# A minibinder against a methyltransferase: greasy patches among positive charges

This site poses a mixed chemical problem. Aromatic and aliphatic side chains offer a surface to bury, but lysines and arginines are scattered among them, so a binder has to supply grease and negative charge, each in its proper place. The target is an S-adenosylmethionine-dependent methyltransferase from Pseudomonadota, a type of enzyme that transfers methyl groups. Structures and outcomes alike are computed from modeled complexes; nothing here has been measured.

Target: MTPLTAAETYLQDFHQRQVGATSAAFAHLPASSPAGSWASSYEVLTSLIPAVDTPLTVLDLACGDGHLLGLLAARQQAQLQLLGVDMSQGELAAARAVLPPSVRLLHGRGQTLELPSASVDYLVSHMALMLMDDIEQVVREMRRVLRPNGQFAAIVGRTFLLGEVNDVFMHVFKPIASTELPPLRFGDRRTGSEAGWRELLDGAFADVEFDDIDVPWTPTPGELWTALLDTYDIDRLDDGARQRLRNAFLDAVAPLQTGDGLIATGWGLRAVRARAA

Starting minibinder, 74 residues: MKIKDLSEAERKALKFVLWDFLSGGGYSQFFGYDEDLEVTEESIREEVKDFSGIDPSDELLEEAIEEIEEFDNR

Computed backbone of the complex, before any changes:
């Protein structure tokens, strides 16, 4: 019986209040890299799961509202066993409501997976591992549940906003946030770089590969601000500070608008893949 | 040199830098850490200058690095 960390407590609360925030941000936006193009960053992961007649077990670690699992379930691949784990009951309730009963959903944390050793062929995770405390224990559990030569693949953050908007946003955001918020540690810095991932995966995984994934998006400033409201540190600001940030941000990005009133931006992600050694 | 021996502007800059590095570069954790944010005198100096306008002293940089490293190594 392990108490939640401060970060886990906040994340659980956020995802109870804002069910489906992750899929809302990413599911409708195409993703690309030099290696390929996908309908979304979720398909970067699902495309790795072969369409075969043999039994396969796929775990979606931190499955959220079940969007990735839903893409796989829609294949109607008879021997595909789908598992989801998430720490948020609100997300799992949303996932249960849309997924077939055959998809098994478990409430739990990545540090202690209630699954047998060597029971999973593919372990995928979308925009979650960079938020997990005790990432070394998470990696040990991922390796434990994967069969030998099983495949791990994740989408994690690489940068925040694509393009010039990122520096503009950070310039107005950091002075407000550093005054208005105590720091709250989310995850482990090593999940933010290729070198950090190689260190974390060393010994447990082999054939570590990366792909830089861009998710381009051309919103209006108002649409961008609405998306930013569903990010953790902006959510943590009180109403006055958030309103000050909104005003400063809208003023600062106005010169970046194109002739159509849009901002060329998006999200910078990274795909991480490895084989259970 | 201790944090209490710093000028008020230096303390404010140190608080800013500590918040920045402890929070993962000030990014939403929804989208990950800033991969280019290294714990070095150069990166801390640049961060302090960029967001506070102060050219930090060597003592400020040393204390910031020590505090970040103590936090990161727990």
């Amino acid at each position: 019986m392990t108490p939640l960390t401060a970060a886990e407590t906040y994340l659980q609360d956020f995802h109870q209040r804002q069910v489906g925030a992750t899929s809302a941000a990413f599911a409708h936006l195409p993703a690309s890299s030099p290696a390929g193009s996908w309908a979304s960053s979720y398909e970067v992961l699902t495309s790795l799961i072969p369409a075969v007649d043999t039994p396969l077990t796929v775990l979606d670690l931190a499955c959220g509202d079940g969007h990735l699992l839903g893409l796989l379930a829609a294949r109607q691949q008879a021997q595909l066993q789908l598992l989801g784990v998430d720490m948020s009951q609100g997300e799992l309730a949303a996932a249960r409501a849309v997924l077939p009963p055959s998809v098994r959903l478990l409430h739990g944390r990545g540090q202690t997976l209630e699954l047998p050793s060597a029971s999973v062929d593919y372990l995928v995770s979308h925009m979650a591992l960079m938020l997990m405390d005790d990432i070394e224990q998470v990696v040990r559990e991922m390796r434990r549940v994967l069969r030998p030569n099983g495949q791990f693949a994740a989408i994690v953050g690489r940068t925040f906003l694509l393009g010039e908007v990122n520096d503009v946003f950070m310039h107005v955001f950091k002075p407000i946030a550093s005054t208005e918020l105590p720091p709250l540690r989310f995850g482990d810095r090593r999940t933010g770089s290729e070198a950090g991932w190689r260190e974390l995966l060393d010994g447990a995984f082999a054939d570590v590969e990366f792909d830089d994934i861009d998710v381009p998006w051309t919103p209006t400033p108002g649409e961008l601000w609405t998306a930013l409201l569903d990010t953790y540190d902006i959510d943590r600001l009180d109403d006055g500070a958030r309103q000050r940030l909104r005003n400063a941000f809208l003023d600062a990005v106005a010169p970046l608008q194109t002739g159509d009133g849009l901002i060329a931006t998006g999200w910078g992600l990274r795909a991480v893949r490895a084989r259970a050694a | 040199m201790k944090i209490k021996d710093l000028s008020e502007a230096e303390r404010k800059a140190l608080k800013f830098v500590l918040w920045d590095f402890l929070s993962g570069g000030g990014y939403s954790q929804f989208f990950g850490y800033d991969e280019d944010l290294e714990v070095t005198e150069e990166s801390i100096r640049e961060e302090v200058k960029d967001f506070s306008g102060i050219d930090p002293s060597d003592e400020l940089l040393e204390e910031a690095i020590e505090e970040i490293e103590e936090f990161d190594n727990r």

In the starting model, binder helix 1 lies along target residues F173 to P183, with W19 packed among them and D20 paired with K174. The following loop carries F30 and F31 towards target F26 and F160, while E35 pairs with R270. Helix 2 brings E47 and F51 to K174, and helix 3 brings D72 to R185. Each candidate below is compared with the parent, the best design so far.

## 1. W19Y/L22D/Y33F/D72L

With these four replacements, predicted affinity is lower, and the parent stays. In the parent, W19 on helix 1 packs on target F173, A177, S178, L181 and P183, and its side chain hydrogen-bonds to the backbone of L181. L22 packs on P183, loop residue Y33 bonds to the backbone of G187, and D72 pairs with R185. The candidate has no reliably modeled placement, so its new contacts can't be read. Losing the charge at D72 and putting one against P183 are plausible costs, though neither is isolated.

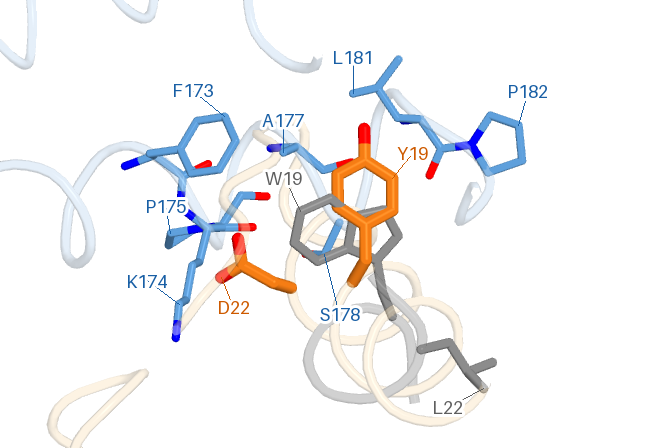
W19Y and L22D laid onto the parent's pose near target F173, K174, P175, A177, S178, L181 and P182, with old side chains gray, new ones orange and target residues blue. Dashes in these pictures mark polar contacts in a single prediction; the text goes by what most predictions agree on, which may be fewer bonds.

## 2. F16I/L22M

Both replacements sit on helix 1, and together they make predicted affinity much higher; I16 and M22 are carried forward. F16 packs on target K174, P175 and S178, and the smaller I16 keeps the first two. M22 still packs on P183, as L22 did, and its backbone now hydrogen-bonds to R185. A slimmer fit at 16 and a flexible, greasy chain at 22 may both help, but the pair can't be separated.

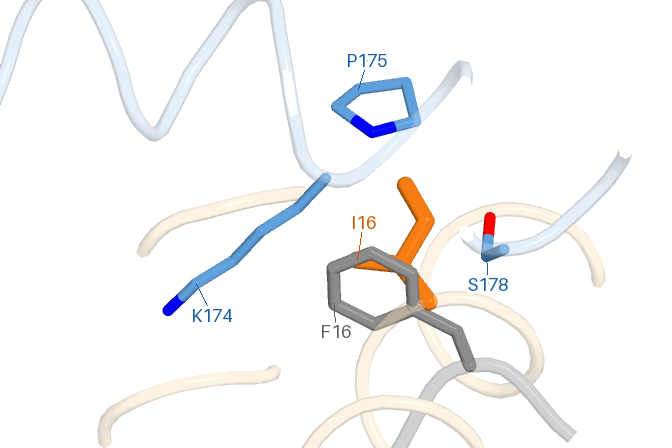
F16I beside target K174, P175 and S178.

## 3. D20K/M22Q

Predicted affinity is much lower for this helix 1 pair, so D20 and M22 remain. D20 forms a salt bridge with target K174; K20 instead places a second positive charge near it. Q22 still packs on P183, but the backbone hydrogen bond to R185 is gone. New side-chain hydrogen bonds from W19 and Q29 to the target's backbone don't make up the difference. Charge repulsion at K174 is the likeliest reason, with some doubt left by M22Q.

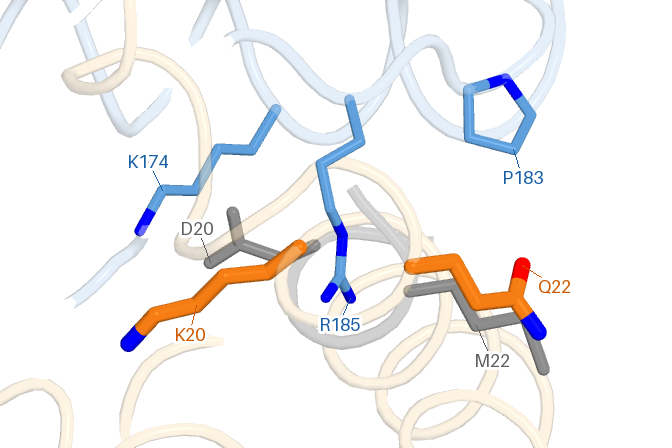
M22Q and D20K near target K174, P183 and R185.

## 4. G25E/S28L/L37D/F51S

This candidate's predicted affinity is much lower, and the parent is kept. The modeled pose shifts. In the loop, L28 gains broad packing on target F160, F169, M170, F173 and D233, where S28 made only glancing contact, and the backbone of E25 bonds to R236. Against that, D37 loses the backbone hydrogen bond L37 made to R189, and on helix 2 S51 gives up most of F51's packing on H171, K174 and P175. The small, polar S51 probably can't replace that aromatic surface.

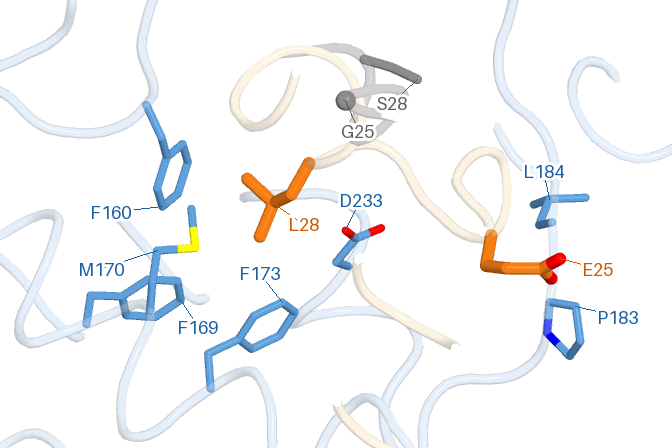
S28L and G25E, with the old binder laid onto the new pose, near target F160, F169, M170, F173, P183, L184 and D233.

## 5. K15R/F21M/F30L/F31W

Again predicted affinity is much lower, and none of the four replacements is kept. K15 lies at the edge, by target S178 and T179. The backbone of F21 bonds to R185 and R189, F30 packs on T22 and Y232, and F31 fills a pocket lined by F26, M127, F160, T231 and W267. The model settles on no dependable placement for the candidate. The bulkier W31 may fit that pocket poorly, but three other changes share the result.

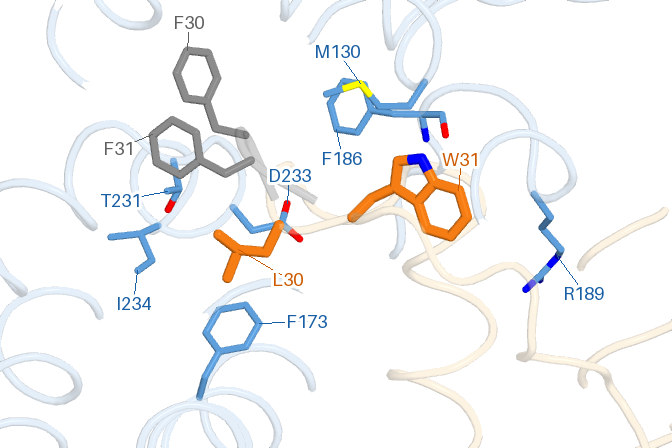
F31W and F30L laid onto the parent's pose near target M130, F173, F186, R189, T231, D233 and I234.

## 6. M22F/Y33L

Predicted affinity is lower here, and M22 and Y33 stay. F22 keeps both of M22's contacts, the packing on target P183 and the backbone hydrogen bond to R185. In the loop, Y33 only grazes R158, T159 and F160, whereas L33 packs on R189. Nearby, F31 gains G157 and T159 but loses F26 and T231. That disturbance of F31 may matter; the direct contacts of the two replacements don't explain the drop.

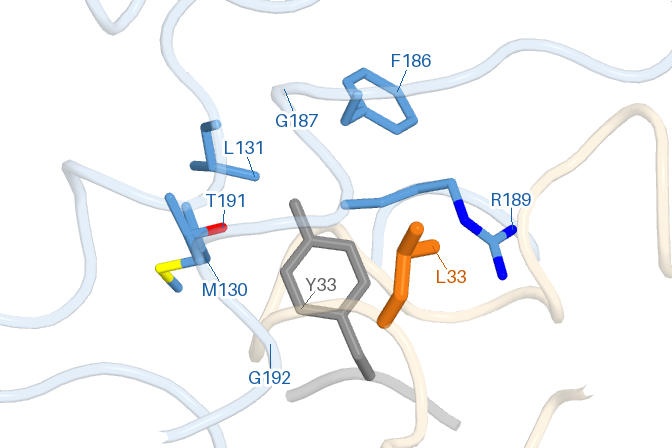
Y33L near target M130, L131, F186, G187, R189, T191 and G192.

## 7. I16M/F71R

The outcome is a much lower predicted affinity, so I16 and F71 are retained. I16 packs on target K174 and P175 from helix 1, while F71 packs on P183 from helix 3. No trustworthy placement emerges for the candidate, which leaves its contacts unknown. R71 brings positive charge to a region that already holds target R185, a reasonable suspect, though I16M could contribute.

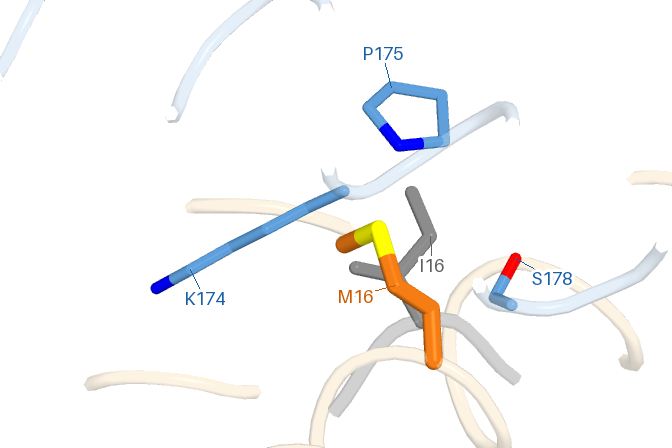
I16M near target K174, P175 and S178.

## 8. Y27H/D50S

For this pair predicted affinity is essentially unchanged, and the parent stays as it was. Loop residue Y27 packs on target M170, F173, K174 and D233 and bonds to D233 through its backbone; H27 keeps only M170. On helix 2, S50 preserves D50's hydrogen bond to H171. F30 and F31 each lose a contact as well. Why so many losses cost nothing isn't clear from the contacts.

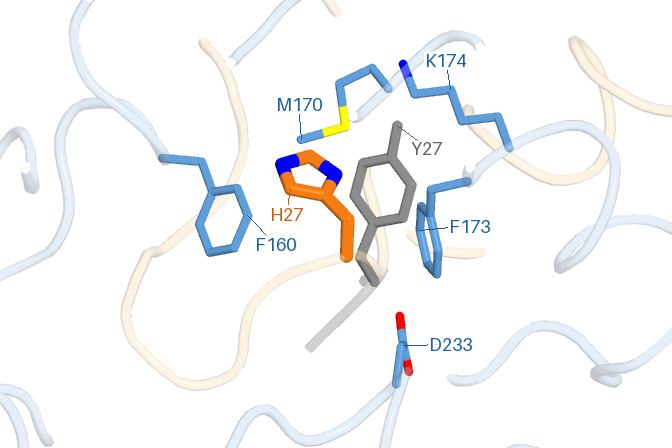
Y27H near target F160, M170, F173, K174 and D233.

## 9. S23N/F31M/Y33P/D50E

Together these four replacements make predicted affinity much higher, and all are carried forward. At the end of helix 1, S23 only skims the target; N23 packs on P183 and hydrogen-bonds to D233 and to the backbone of L184. In the loop, M31 exchanges F31's wide pocket for T159 and F160, and P33 packs on M130, D188 and R189. E50 keeps the bond to H171 and adds packing. N23's polar reach is a likely contributor, but the gain belongs to the group.

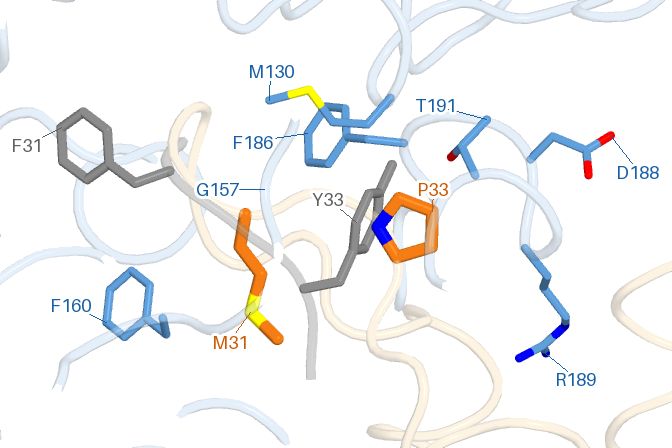
F31M and Y33P near target M130, G157, F160, F186, D188, R189 and T191.

## 10. N23I/S28E/Q29Y/D72N

Predicted affinity is much lower for this candidate, and the parent keeps all four residues. N23 has its hydrogen bonds to target D233 and L184, S28 packs on F160 and T231, and Q29 packs on Y232 and bonds to the backbone of D230. D72 forms salt bridges with R185 and R189. The candidate can't be placed with confidence. I23 can't form side-chain hydrogen bonds and N72 carries no charge, so lost polar pairing is a fair inference.

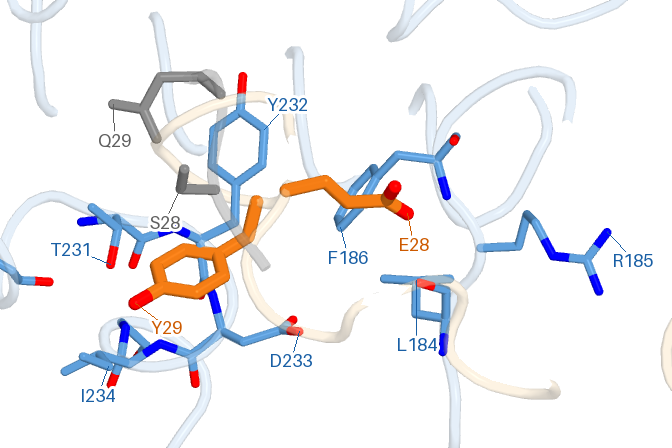
Q29Y and S28E laid onto the parent's pose near target L184, R185, F186, L228, T231, Y232, D233, I234 and D235.

## 11. Q29H/F30L/I68F/F71I

This set, too, gives a much lower predicted affinity and is dropped. H29 loses Q29's contacts with target D230 and Y232. F30, now packed on A25, F26, M127, T231 and W267, becomes L30, which holds only T231. On helix 3, I71 loses F71's packing on P183, while F68 finds no lasting partner. The loss of aromatic surface at 30 is the most visible change, though not an isolated one.

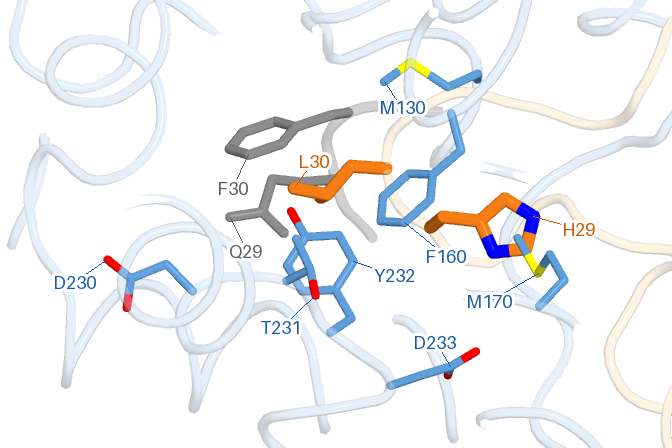
F30L and Q29H near target M130, F160, M170, D230, T231, Y232 and D233.

## 12. S28T/F30W/E35D/F51R

Predicted affinity is much lower, and the parent is unchanged. T28 and W30 keep the contacts of S28 and F30, so the visible damage lies elsewhere. D35 still packs on target S193 but, with its shorter side chain, loses E35's salt bridge with R270. R51 replaces F51's packing on H171, K174 and P175 with a positive charge near K174, and E47's salt bridge with K174 disappears. Repulsion there is a plausible cause.

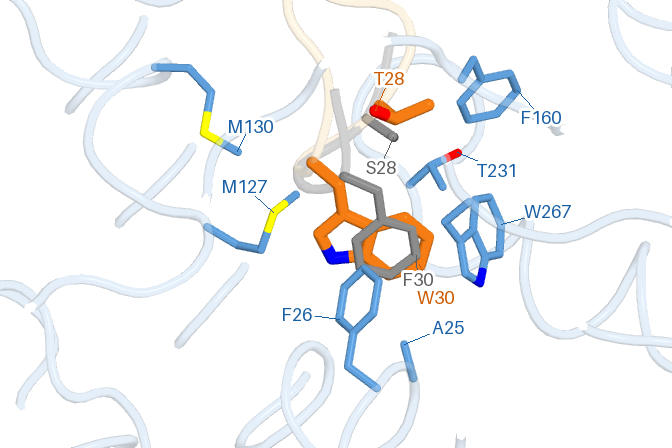
F30W and S28T near target A25, F26, M127, M130, F160, T231 and W267.

## 13. D20A/E35A

Removing these two acids leaves predicted affinity much lower, so both are kept. A20 still packs on target K174 but can't form D20's salt bridge. A35 has no lasting contact, where E35 packed on S193 and paired with R270. P33 also loses M130 and D188. The simplest inference is that this basic surface wants its negative partners, although the two positions aren't separated.

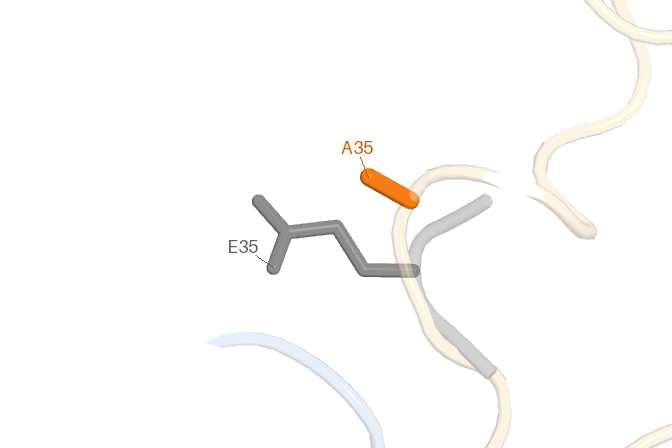
E35A, with the old binder laid onto the new pose; no target residue is close enough to be drawn.

## 14. M22Q/G24D

The result is a much lower predicted affinity, and M22 and G24 stay. Q22 retains M22's packing on target P183 and its backbone bond to R185. D24, just after helix 1, even gains a salt bridge with R189, but D72 loses its own to the same arginine, and E50 loses H171. The new charge pair may merely replace an old one; beyond that, the contacts don't account for so large a drop.

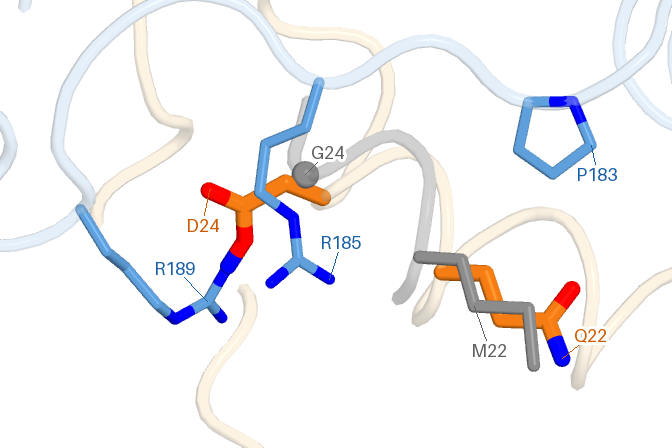
M22Q and G24D near target P183, R185 and R189.

## 15. K15A/M31F

Predicted affinity is much lower once more, and the parent holds. A15 changes little, since K15 was already peripheral. F31 packs on target M127, G157, T159, F160, W267 and L269, far more than M31's T159 and F160. Yet F30 loses W267 and P33 loses M130. The larger aromatic may crowd its neighbors, an inference that K15A leaves slightly open.

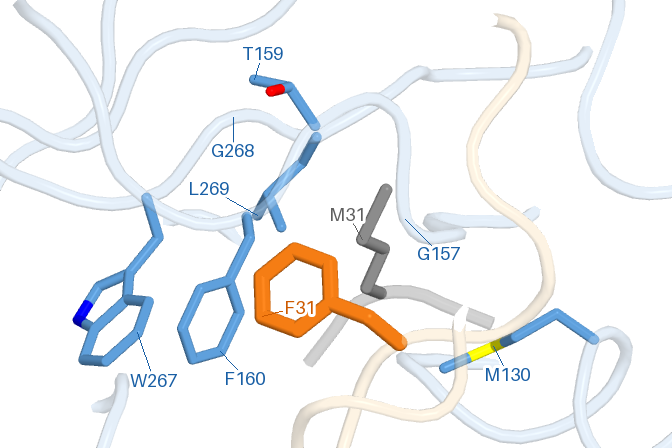
M31F near target M130, G157, T159, F160, W267, G268 and L269.

## 16. Q29R/L37I/E47A/F51L

With these replacements predicted affinity is much lower, and none is adopted. The pose shifts. R29 loses Q29's contacts with target D230 and Y232, A47 loses the salt bridge with K174, and L51 loses F51's packing on H171, K174 and P175. I37 keeps the backbone bond to R189. Losing both charge and aromatic surface around K174 probably weakens helix 2's hold, but the shares can't be assigned.

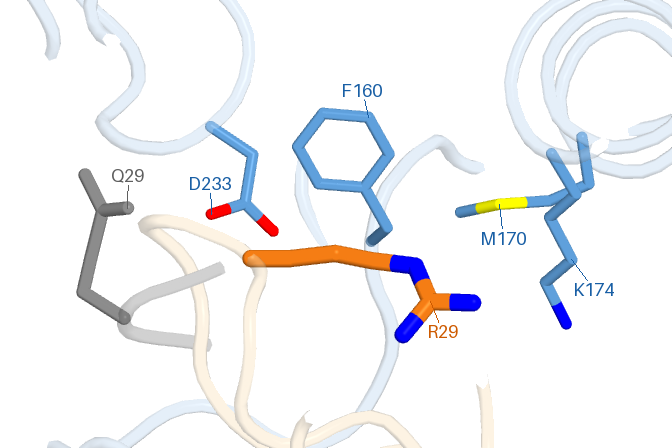
Q29R, with the old binder laid onto the new pose, near target F160, M170, K174 and D233.

## The best design

The best design is the candidate from section 9, which carries F16I, L22M, S23N, F31M, Y33P and D50E. Its predicted affinity is much higher than the starting design's, and its interface is modeled with confidence.

Final sequence: MKIKDLSEAERKALKIVLWDFMNGGGYSQFMGPDEDLEVTEESIREEVKEFSGIDPSDELLEEAIEEIEEFDNR

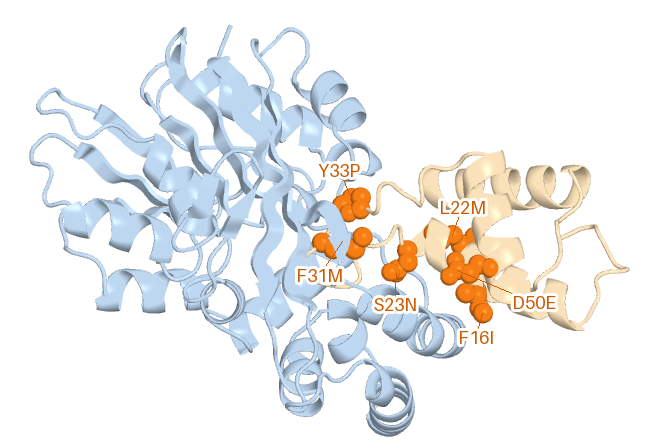
The whole final complex, with the target pale blue, the binder pale orange and the side chains that differ from the start shown as orange spheres.

## What this target wants from a binder

Every candidate combined replacements, so these lessons are what the predictions favor, not proven single effects.

Acids suit the basic patches: D20 and E47 at target K174, E35 at R270, and D72 at R185 and R189. Every candidate that neutralized, reversed or shortened one of them scored lower in prediction. Positive charge near K174 is best avoided.

Grease should be matched in shape. W19 and F51 cover the surface from H171 to P183, and F30 fills the pocket around F26 and W267; no substitute tried at these positions came with a gain. I16 and M22 are favored on helix 1, and F71 on helix 3. At 31, methionine is favored over phenylalanine despite touching less, a reminder that more contact isn't always better.

Polar side chains belong where they can hydrogen-bond: N23 near L184 and D233, Q29 near D230. P33 arrived with the second gain, so its own share is unknown. Position 27 looks more tolerant, since Y27H cost nothing alongside D50S.